# Exploring an antibody Fv against a Penicillium spindle pole body component

The target, a spindle pole body component from Penicillium or possibly one domain of it: MHLLEQFISLRYELIDSLTAWVNNSYFIPPEAMAIVLDKASQDISLYEDLGNGRFYYNCDQIKHILSFASHELRKKQRLTRDILRIMDNLVVRLRQLQIN

The starting antibody Fv: VH: EVQLQESGPSLVKPSQTLSLTCSVTGDSNTRNELSWIRKFPGNKLEYMGYIFDERDIYYHPSLKSRISITRDTSKNQHYLQLSSVTTEDTATYYCANNGLEYWGEGTLVTVSA VL: DIVLTQSPATLSVTPGDSVSLSCRASQSVDEFLHWYQQKSHESPRLLIKYISFRMSGIPSRFSGSGSGTDFTLSINSVETEDFGMYFCQQDKTDLVTFGGGTKLEIK

Backbone model:
Amino acid sequence: MHLLEQFISLRYELIDSLTAWVNNSYFIPPEAMAIVLDKASQDISLYEDLGNGRFYYNCDQIKHILSFASHELRKKQRLTRDILRIMDNLVVRLRQLQIN
Amino acid sequence: EVQLQESGPSLVKPSQTLSLTCSVTGDSNTRNELSWIRKFPGNKLEYMGYIFDERDIYYHPSLKSRISITRDTSKNQHYLQLSSVTTEDTATYYCANNGLEYWGEGTLVTVSA
Amino acid sequence: DIVLTQSPATLSVTPGDSVSLSCRASQSVDEFLHWYQQKSHESPRLLIKYISFRMSGIPSRFSGSGSGTDFTLSINSVETEDFGMYFCQQDKTDLVTFGGGTKLEIK
């Protein structure tokens, strides 16, 4: 299915970007990373109906965490310990996200 | 993988300052968070605090008046200082990295007259 | 402070038994609940983070579940290397706390 393949790609790319950024392997400024987080939240909305209600709920949770991370990053203008924890949790949630 | 090793004296007298060093080696130190945890006799674990960077440091409230956590990034070392120790500070002291994923071997510090 | 209460304090089993270890939080810790193993003369080892995410290299016989204030570590078919102390830990806040531990010992 084209939408499923697009979602899998989105999820994989987002995990890679988050991991690389927190490990200093992806050098963009905090405001640019905040834009990446905002776009990811918008993009997940395109796919949240692919699965059942559990999948929709998990996508909704991830969107809220992405928006919160974006807000905190714009506020702090650097990687902080709290933002690192948010990013780590986000990666775990993305890895566990299943359409079935 | 990250490897951590605590070092310092194993015996400290009451009222002195306990000073420990954590040496960090391994394939990544780009996430520089370092925590200190101690384990009392009887298997009770107490989180003491962390340093993420010089602007992002946390201390356990009960220790805040006596504790200092610092680092030297050029040496990949982190330091714990705990002043005015009593026998109640006798514990095994550990350092651990981000998310407490990797822990050092621990060092037993006995506070005794 | 968020108090984590582990039960039972000691669990005596024969290898091959399946067991469940309980951790109860004094208030919700959301998903910020993690499990550690500490064998005699060793440092703690992170088994599971965020309730159910098993760390790399941890055998599949270990699993975590729960939500809010009630959490469980399950070990299917305990092996001889599994004996030791198990701790839950929360980091919802900067004031990180640990449970008192459950000792898993041979019957």

Binder residues carry H: for the heavy chain or L: for the light chain, and target residues have no prefix. Numbering runs sequentially along each chain. All structures and outcomes here are computed predictions, untested by experiment.

The site is rich in arginine. The heavy chain meets the loop from Arg78 to Thr80, along with Arg81 and Asn23. The light chain follows the helical surface bearing Arg81, Arg85, Asp88, Asn89, Val92, Arg93 and Gln96. Each variant is compared with its parent, the best design so far.

## Alanine in place of H:Thr30

What does alanine in place of H:Thr30 do in CDR-H1?

It is predicted to be beneficial and is carried forward. Threonine rests against Asn23 and hydrogen-bonds to its backbone, whereas alanine sits against Asn24. Elsewhere, L:Glu31 loses its hydrogen bond to Asn89. These contacts do not readily explain the gain.

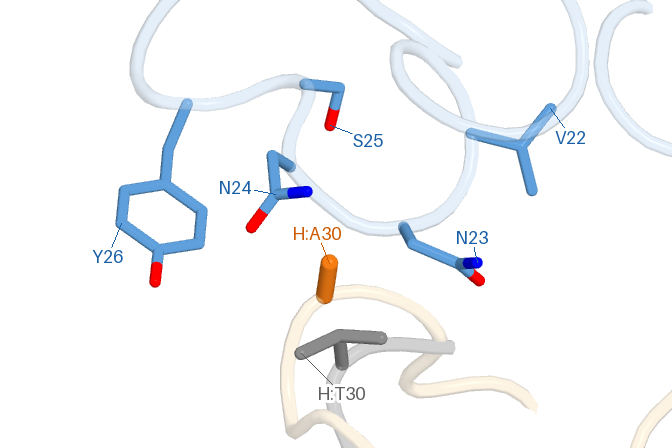
Alanine (orange) in place of H:Thr30 (gray), with target residues Val22 to Tyr26 in blue. Dashes in these pictures mark polar contacts in a single prediction; only those that persist from model to model count as bonds in the text.

## Glutamate in place of L:Phe32

How does CDR-L1 respond to glutamate in place of L:Phe32?

The variant is predicted to bind much more weakly. Phenylalanine only grazes Arg85 and Asn89, yet with glutamate the complex cannot be placed reliably. The ring may support the loop, or an extra charge may suit its acidic neighbours poorly.

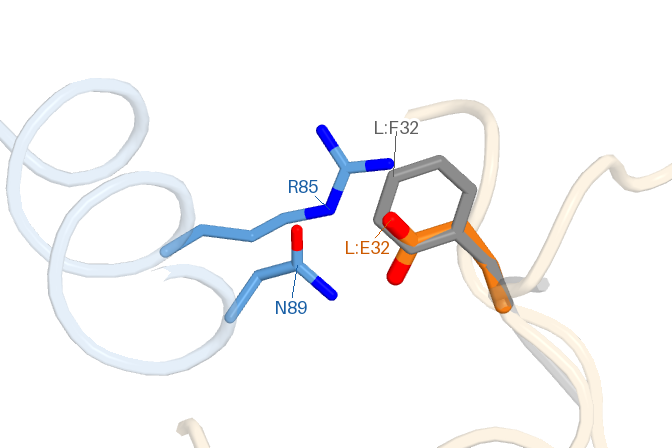
Glutamate in place of L:Phe32, overlaid on the parent's pose, with Arg85 and Asn89.

## Isoleucine in place of L:Ser52

What follows from isoleucine in place of L:Ser52 in CDR-L2?

The prediction is deleterious. Serine brushes Gln96, while isoleucine finds no lasting partner. L:Glu31 regains its bond to Asn89, but L:Phe53 parts from Arg95. A branched hydrocarbon may be a poor match for this polar edge.

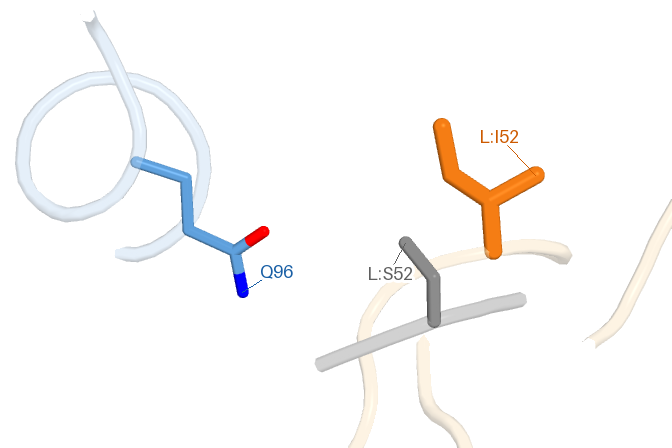
Isoleucine in place of L:Ser52, shown with Gln96.

## Phenylalanine in place of L:Lys49

How does phenylalanine fare in place of the framework residue L:Lys49?

Far weaker binding is predicted. Lysine forms a salt bridge with Asp88, and the variant has no dependable binding geometry. A nonpolar ring probably leaves that carboxylate without a countercharge.

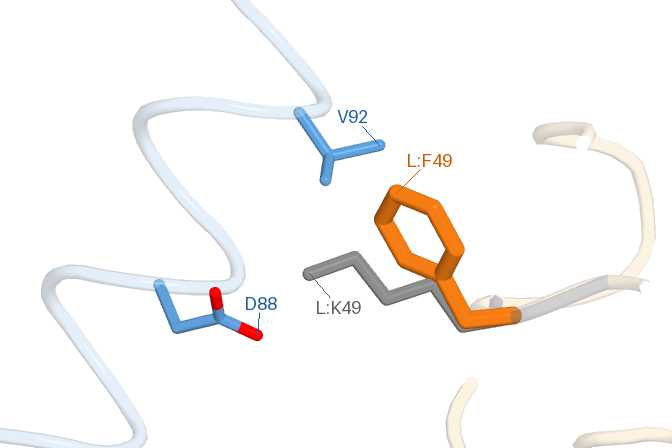
Phenylalanine in place of L:Lys49, overlaid on the parent's pose, with Asp88 and Val92.

## Tyrosine in place of L:Lys49

What about tyrosine in place of L:Lys49?

This is also predicted to be strongly deleterious, with the pose again uncertain. Tyrosine can donate a hydrogen bond, so the result suggests that Asp88 needs lysine's charge, or that rings fit badly here.

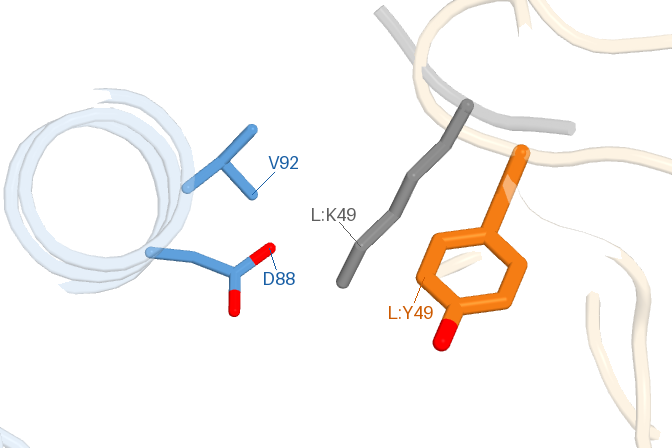
Tyrosine in place of L:Lys49, shown with Asp88 and Val92.

## Tryptophan in place of H:Asp53

What is the effect of tryptophan in place of H:Asp53 in CDR-H2?

The Fv is predicted to bind far more weakly. Aspartate pairs with Arg78 in the target loop, and no trustworthy arrangement emerges with tryptophan. The lost salt bridge and the added bulk could each contribute.

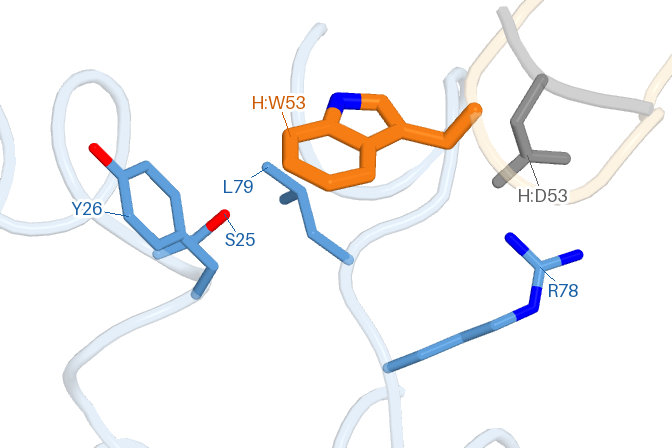
Tryptophan in place of H:Asp53, overlaid on the parent's pose, with Ser25, Tyr26, Arg78 and Leu79.

## Arginine in place of H:Asn98, valine in place of L:Phe32

What happens with arginine in place of H:Asn98 in CDR-H3, together with valine in place of L:Phe32?

The pair is predicted to be deleterious. Asparagine has no consistent target contact, whereas arginine hydrogen-bonds to Asn23. Valine gives up the ring's light touch on Arg85 and Asn89. L:Asp91 gains a salt bridge to Arg81, but H:Arg55 no longer leans on Arg78, and H:Asp56 loses its bond to the Arg81 backbone. The new contacts apparently fail to offset the losses, though neither replacement can be blamed alone.

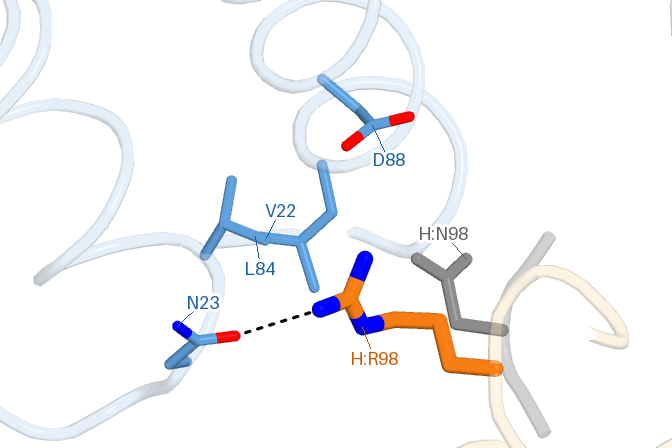
Arginine in place of H:Asn98, shown with Val22, Asn23, Leu84 and Asp88.

## Aspartate in place of L:Glu31

How does aspartate in place of L:Glu31 in CDR-L1 compare?

The variant is predicted to bind more tightly and becomes the parent. Aspartate keeps the salt bridge to Arg93 and adds a hydrogen bond to Asn89. L:Phe32 also settles against Asn89, and L:Ser52 bonds to Gln96. The shorter acid may let the light chain sit more snugly on the helix.

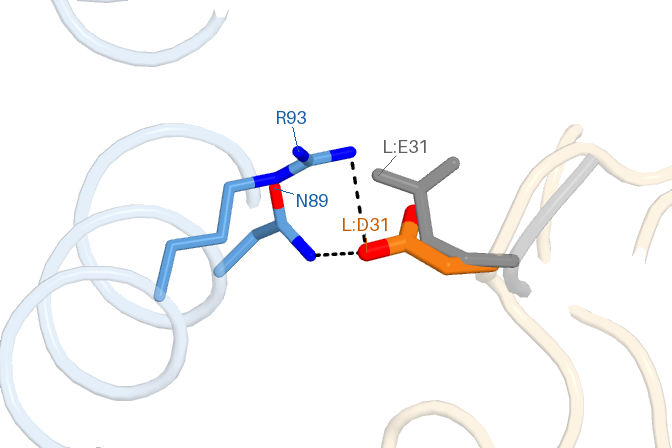
Aspartate in place of L:Glu31, shown with Asn89 and Arg93.

## Tryptophan in place of L:Asp31

What does tryptophan in place of L:Asp31 bring?

It is predicted to be strongly deleterious. The ring lies against Ile65 and Arg93, giving up the Asn89 hydrogen bond and the Arg93 salt bridge. L:Tyr50 and L:Asp91 gain polar contacts with Arg85, but L:Phe32, L:Ser52 and L:Phe53 lose their holds on Asn89, Gln96 and Arg95, respectively. Extra surface seems a poor substitute for matched polar chemistry.

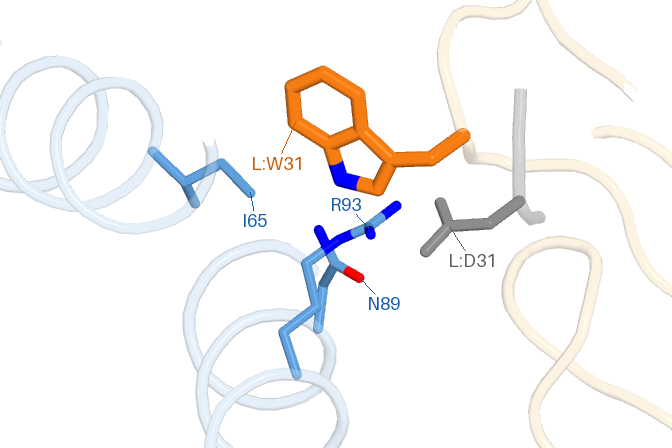
Tryptophan in place of L:Asp31, shown with Ile65, Asn89 and Arg93.

## Glycine in place of L:Asp31

And glycine in place of L:Asp31?

Binding is predicted to be much weaker. Glycine scarcely reaches Arg93 and makes none of aspartate's bonds. The L:Phe53 contact with Arg95 and the L:Asp94 salt bridge to Arg81 also disappear. Since both large and tiny replacements fare badly, the carboxylate itself probably matters.

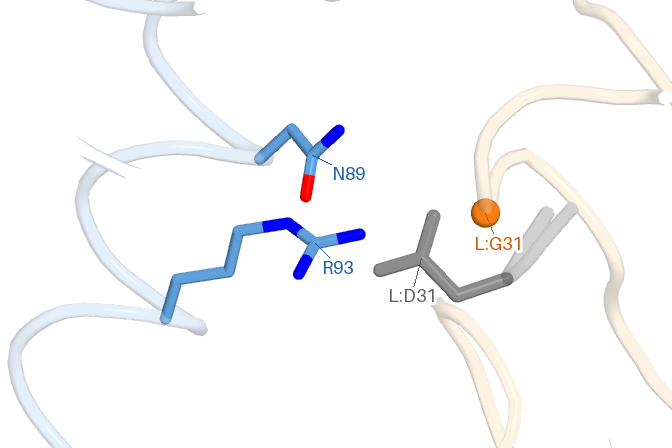
Glycine in place of L:Asp31, shown with Asn89 and Arg93.

## Asparagine in place of L:Phe53

How does CDR-L2 take asparagine in place of L:Phe53?

This replacement is predicted to be deleterious. Phenylalanine spreads across Val92, Arg95 and Gln96, while asparagine retains only Val92. The small amide likely covers this stretch of helix less well.

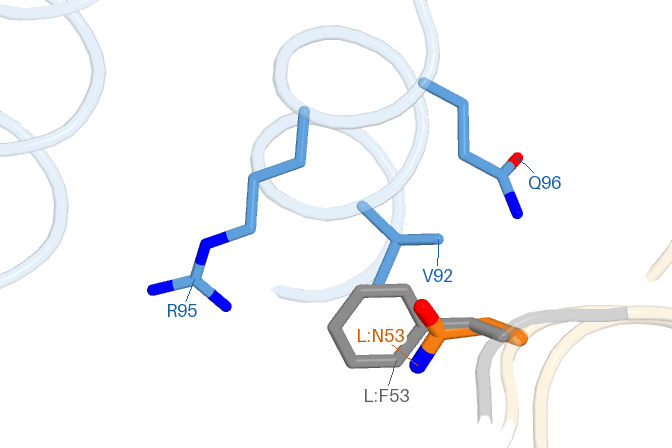
Asparagine in place of L:Phe53, shown with Val92, Arg95 and Gln96.

## Leucine in place of H:Arg55

What comes of leucine in place of H:Arg55 in CDR-H2?

It is predicted to be neutral, so the parent stays. Arginine lies against Arg78 despite their like charges, and leucine hardly meets it. Relief from repulsion may balance the lost contact.

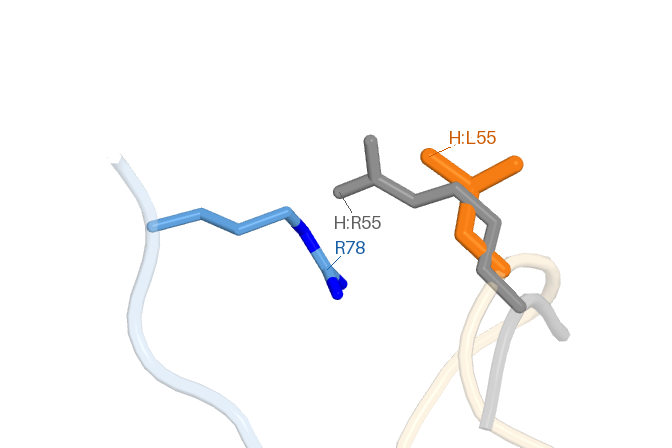
Leucine in place of H:Arg55, shown with Arg78.

## Glycine in place of H:Asp56, tyrosine in place of L:Phe53

How do glycine in place of H:Asp56 in CDR-H2 and tyrosine in place of L:Phe53 act together?

The variant is predicted to bind far more weakly. In the parent, aspartate hydrogen-bonds to the Arg81 backbone and phenylalanine covers Val92, Arg95 and Gln96. The variant has no reliable pose, so the effect of removing the acid cannot be separated from that of adding the hydroxyl.

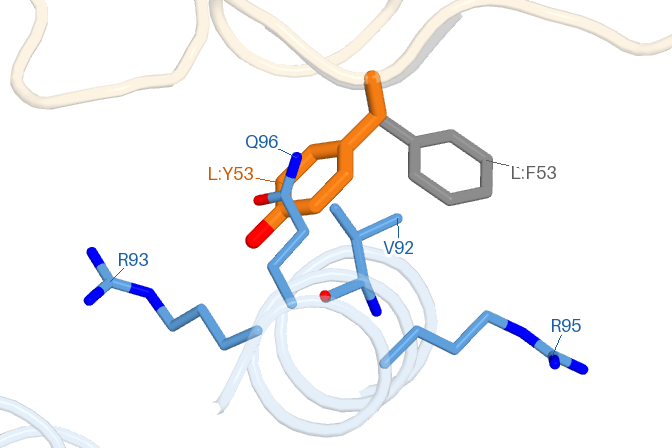
Tyrosine in place of L:Phe53, overlaid on the parent's pose, with Val92, Arg93, Arg95 and Gln96.

## Threonine in place of H:Arg55

Where does threonine in place of H:Arg55 lead?

Predicted binding is about the same, and arginine is retained. Threonine exchanges the like-charge contact for a hydrogen bond to Arg78. Taken with leucine, this suggests a tolerant position.

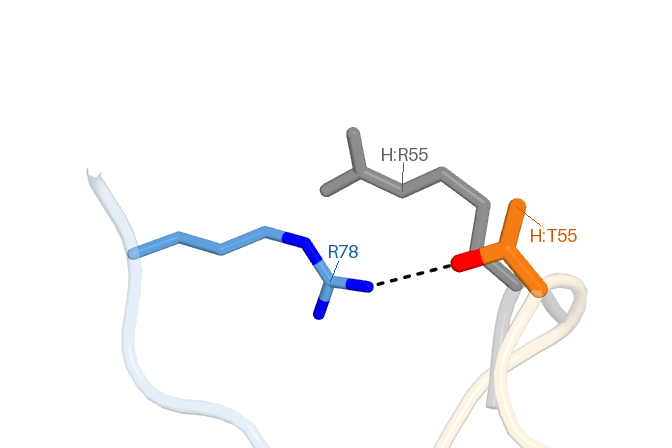
Threonine in place of H:Arg55, shown with Arg78.

## Asparagine in place of L:Ser52, glutamate in place of L:Asp94

What results from asparagine in place of L:Ser52, with glutamate in place of L:Asp94 in CDR-L3?

The pair is predicted to be beneficial, and both are kept. Asparagine preserves serine's hydrogen bond to Gln96 and also bonds to Arg93. Glutamate loses aspartate's salt bridges to Arg81 and Arg85 while remaining near the like-charged Asp82. L:Asp31 nestles against Asn89, L:Tyr50 gains backbone-mediated bonds with Arg85 and Arg93, and L:Phe53 leaves Arg95. The richer hydrogen bonding may outweigh the losses, but neither replacement is tested alone.

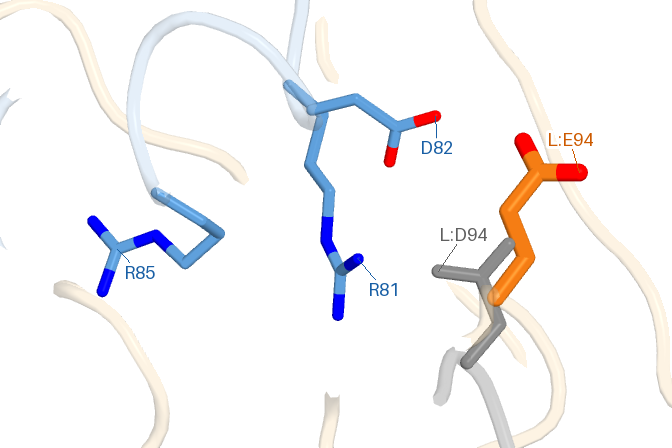
Glutamate in place of L:Asp94, shown with Arg81, Asp82 and Arg85.

## The resulting design

The best design carries H:Ala30, L:Asp31, L:Asn52 and L:Glu94. It is predicted to bind much more tightly than the start, with a confidently modelled interface.

Its sequence: VH: EVQLQESGPSLVKPSQTLSLTCSVTGDSNARNELSWIRKFPGNKLEYMGYIFDERDIYYHPSLKSRISITRDTSKNQHYLQLSSVTTEDTATYYCANNGLEYWGEGTLVTVSA VL: DIVLTQSPATLSVTPGDSVSLSCRASQSVDDFLHWYQQKSHESPRLLIKYINFRMSGIPSRFSGSGSGTDFTLSINSVETEDFGMYFCQQDKTELVTFGGGTKLEIK

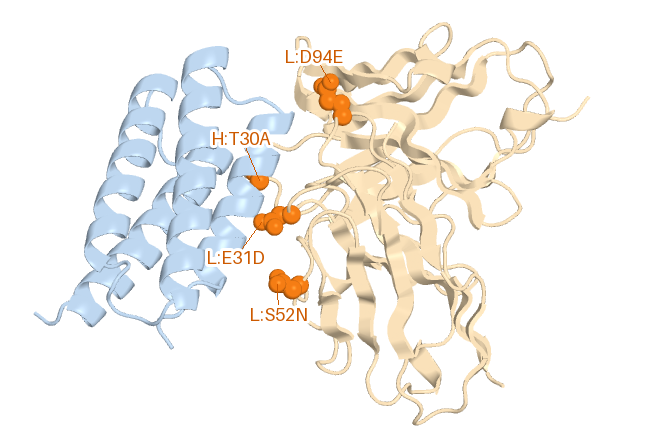
The final complex, with the target pale blue, the binder pale orange and side chains that differ from the start as orange spheres.

## What does this target want from a binder?

The predictions favor specific charge pairs: aspartate at L:31 for Arg93 and Asn89, aspartate at H:53 for Arg78, and lysine at L:49 for Asp88. Along the helix they favor phenylalanine at L:32 and L:53, and probably a hydrogen-bonding side chain at L:52. Alanine suits H:30, while H:55 accepts varied chemistry.

Other modelled contacts are never varied alone. Aromatic H:Tyr50 and H:Phe52 together cover Leu79 to Arg81, and L:Tyr50 lies over Asp88, Asn89 and Val92. Acidic H:Glu33 and H:Asp56 engage Arg85 and the Arg81 backbone, respectively.

The predictions argue against putting aromatic rings in place of the paired charges at L:31, L:49 and H:53. They also disfavor glycine at L:31, glutamate at L:32, isoleucine at L:52 and asparagine at L:53.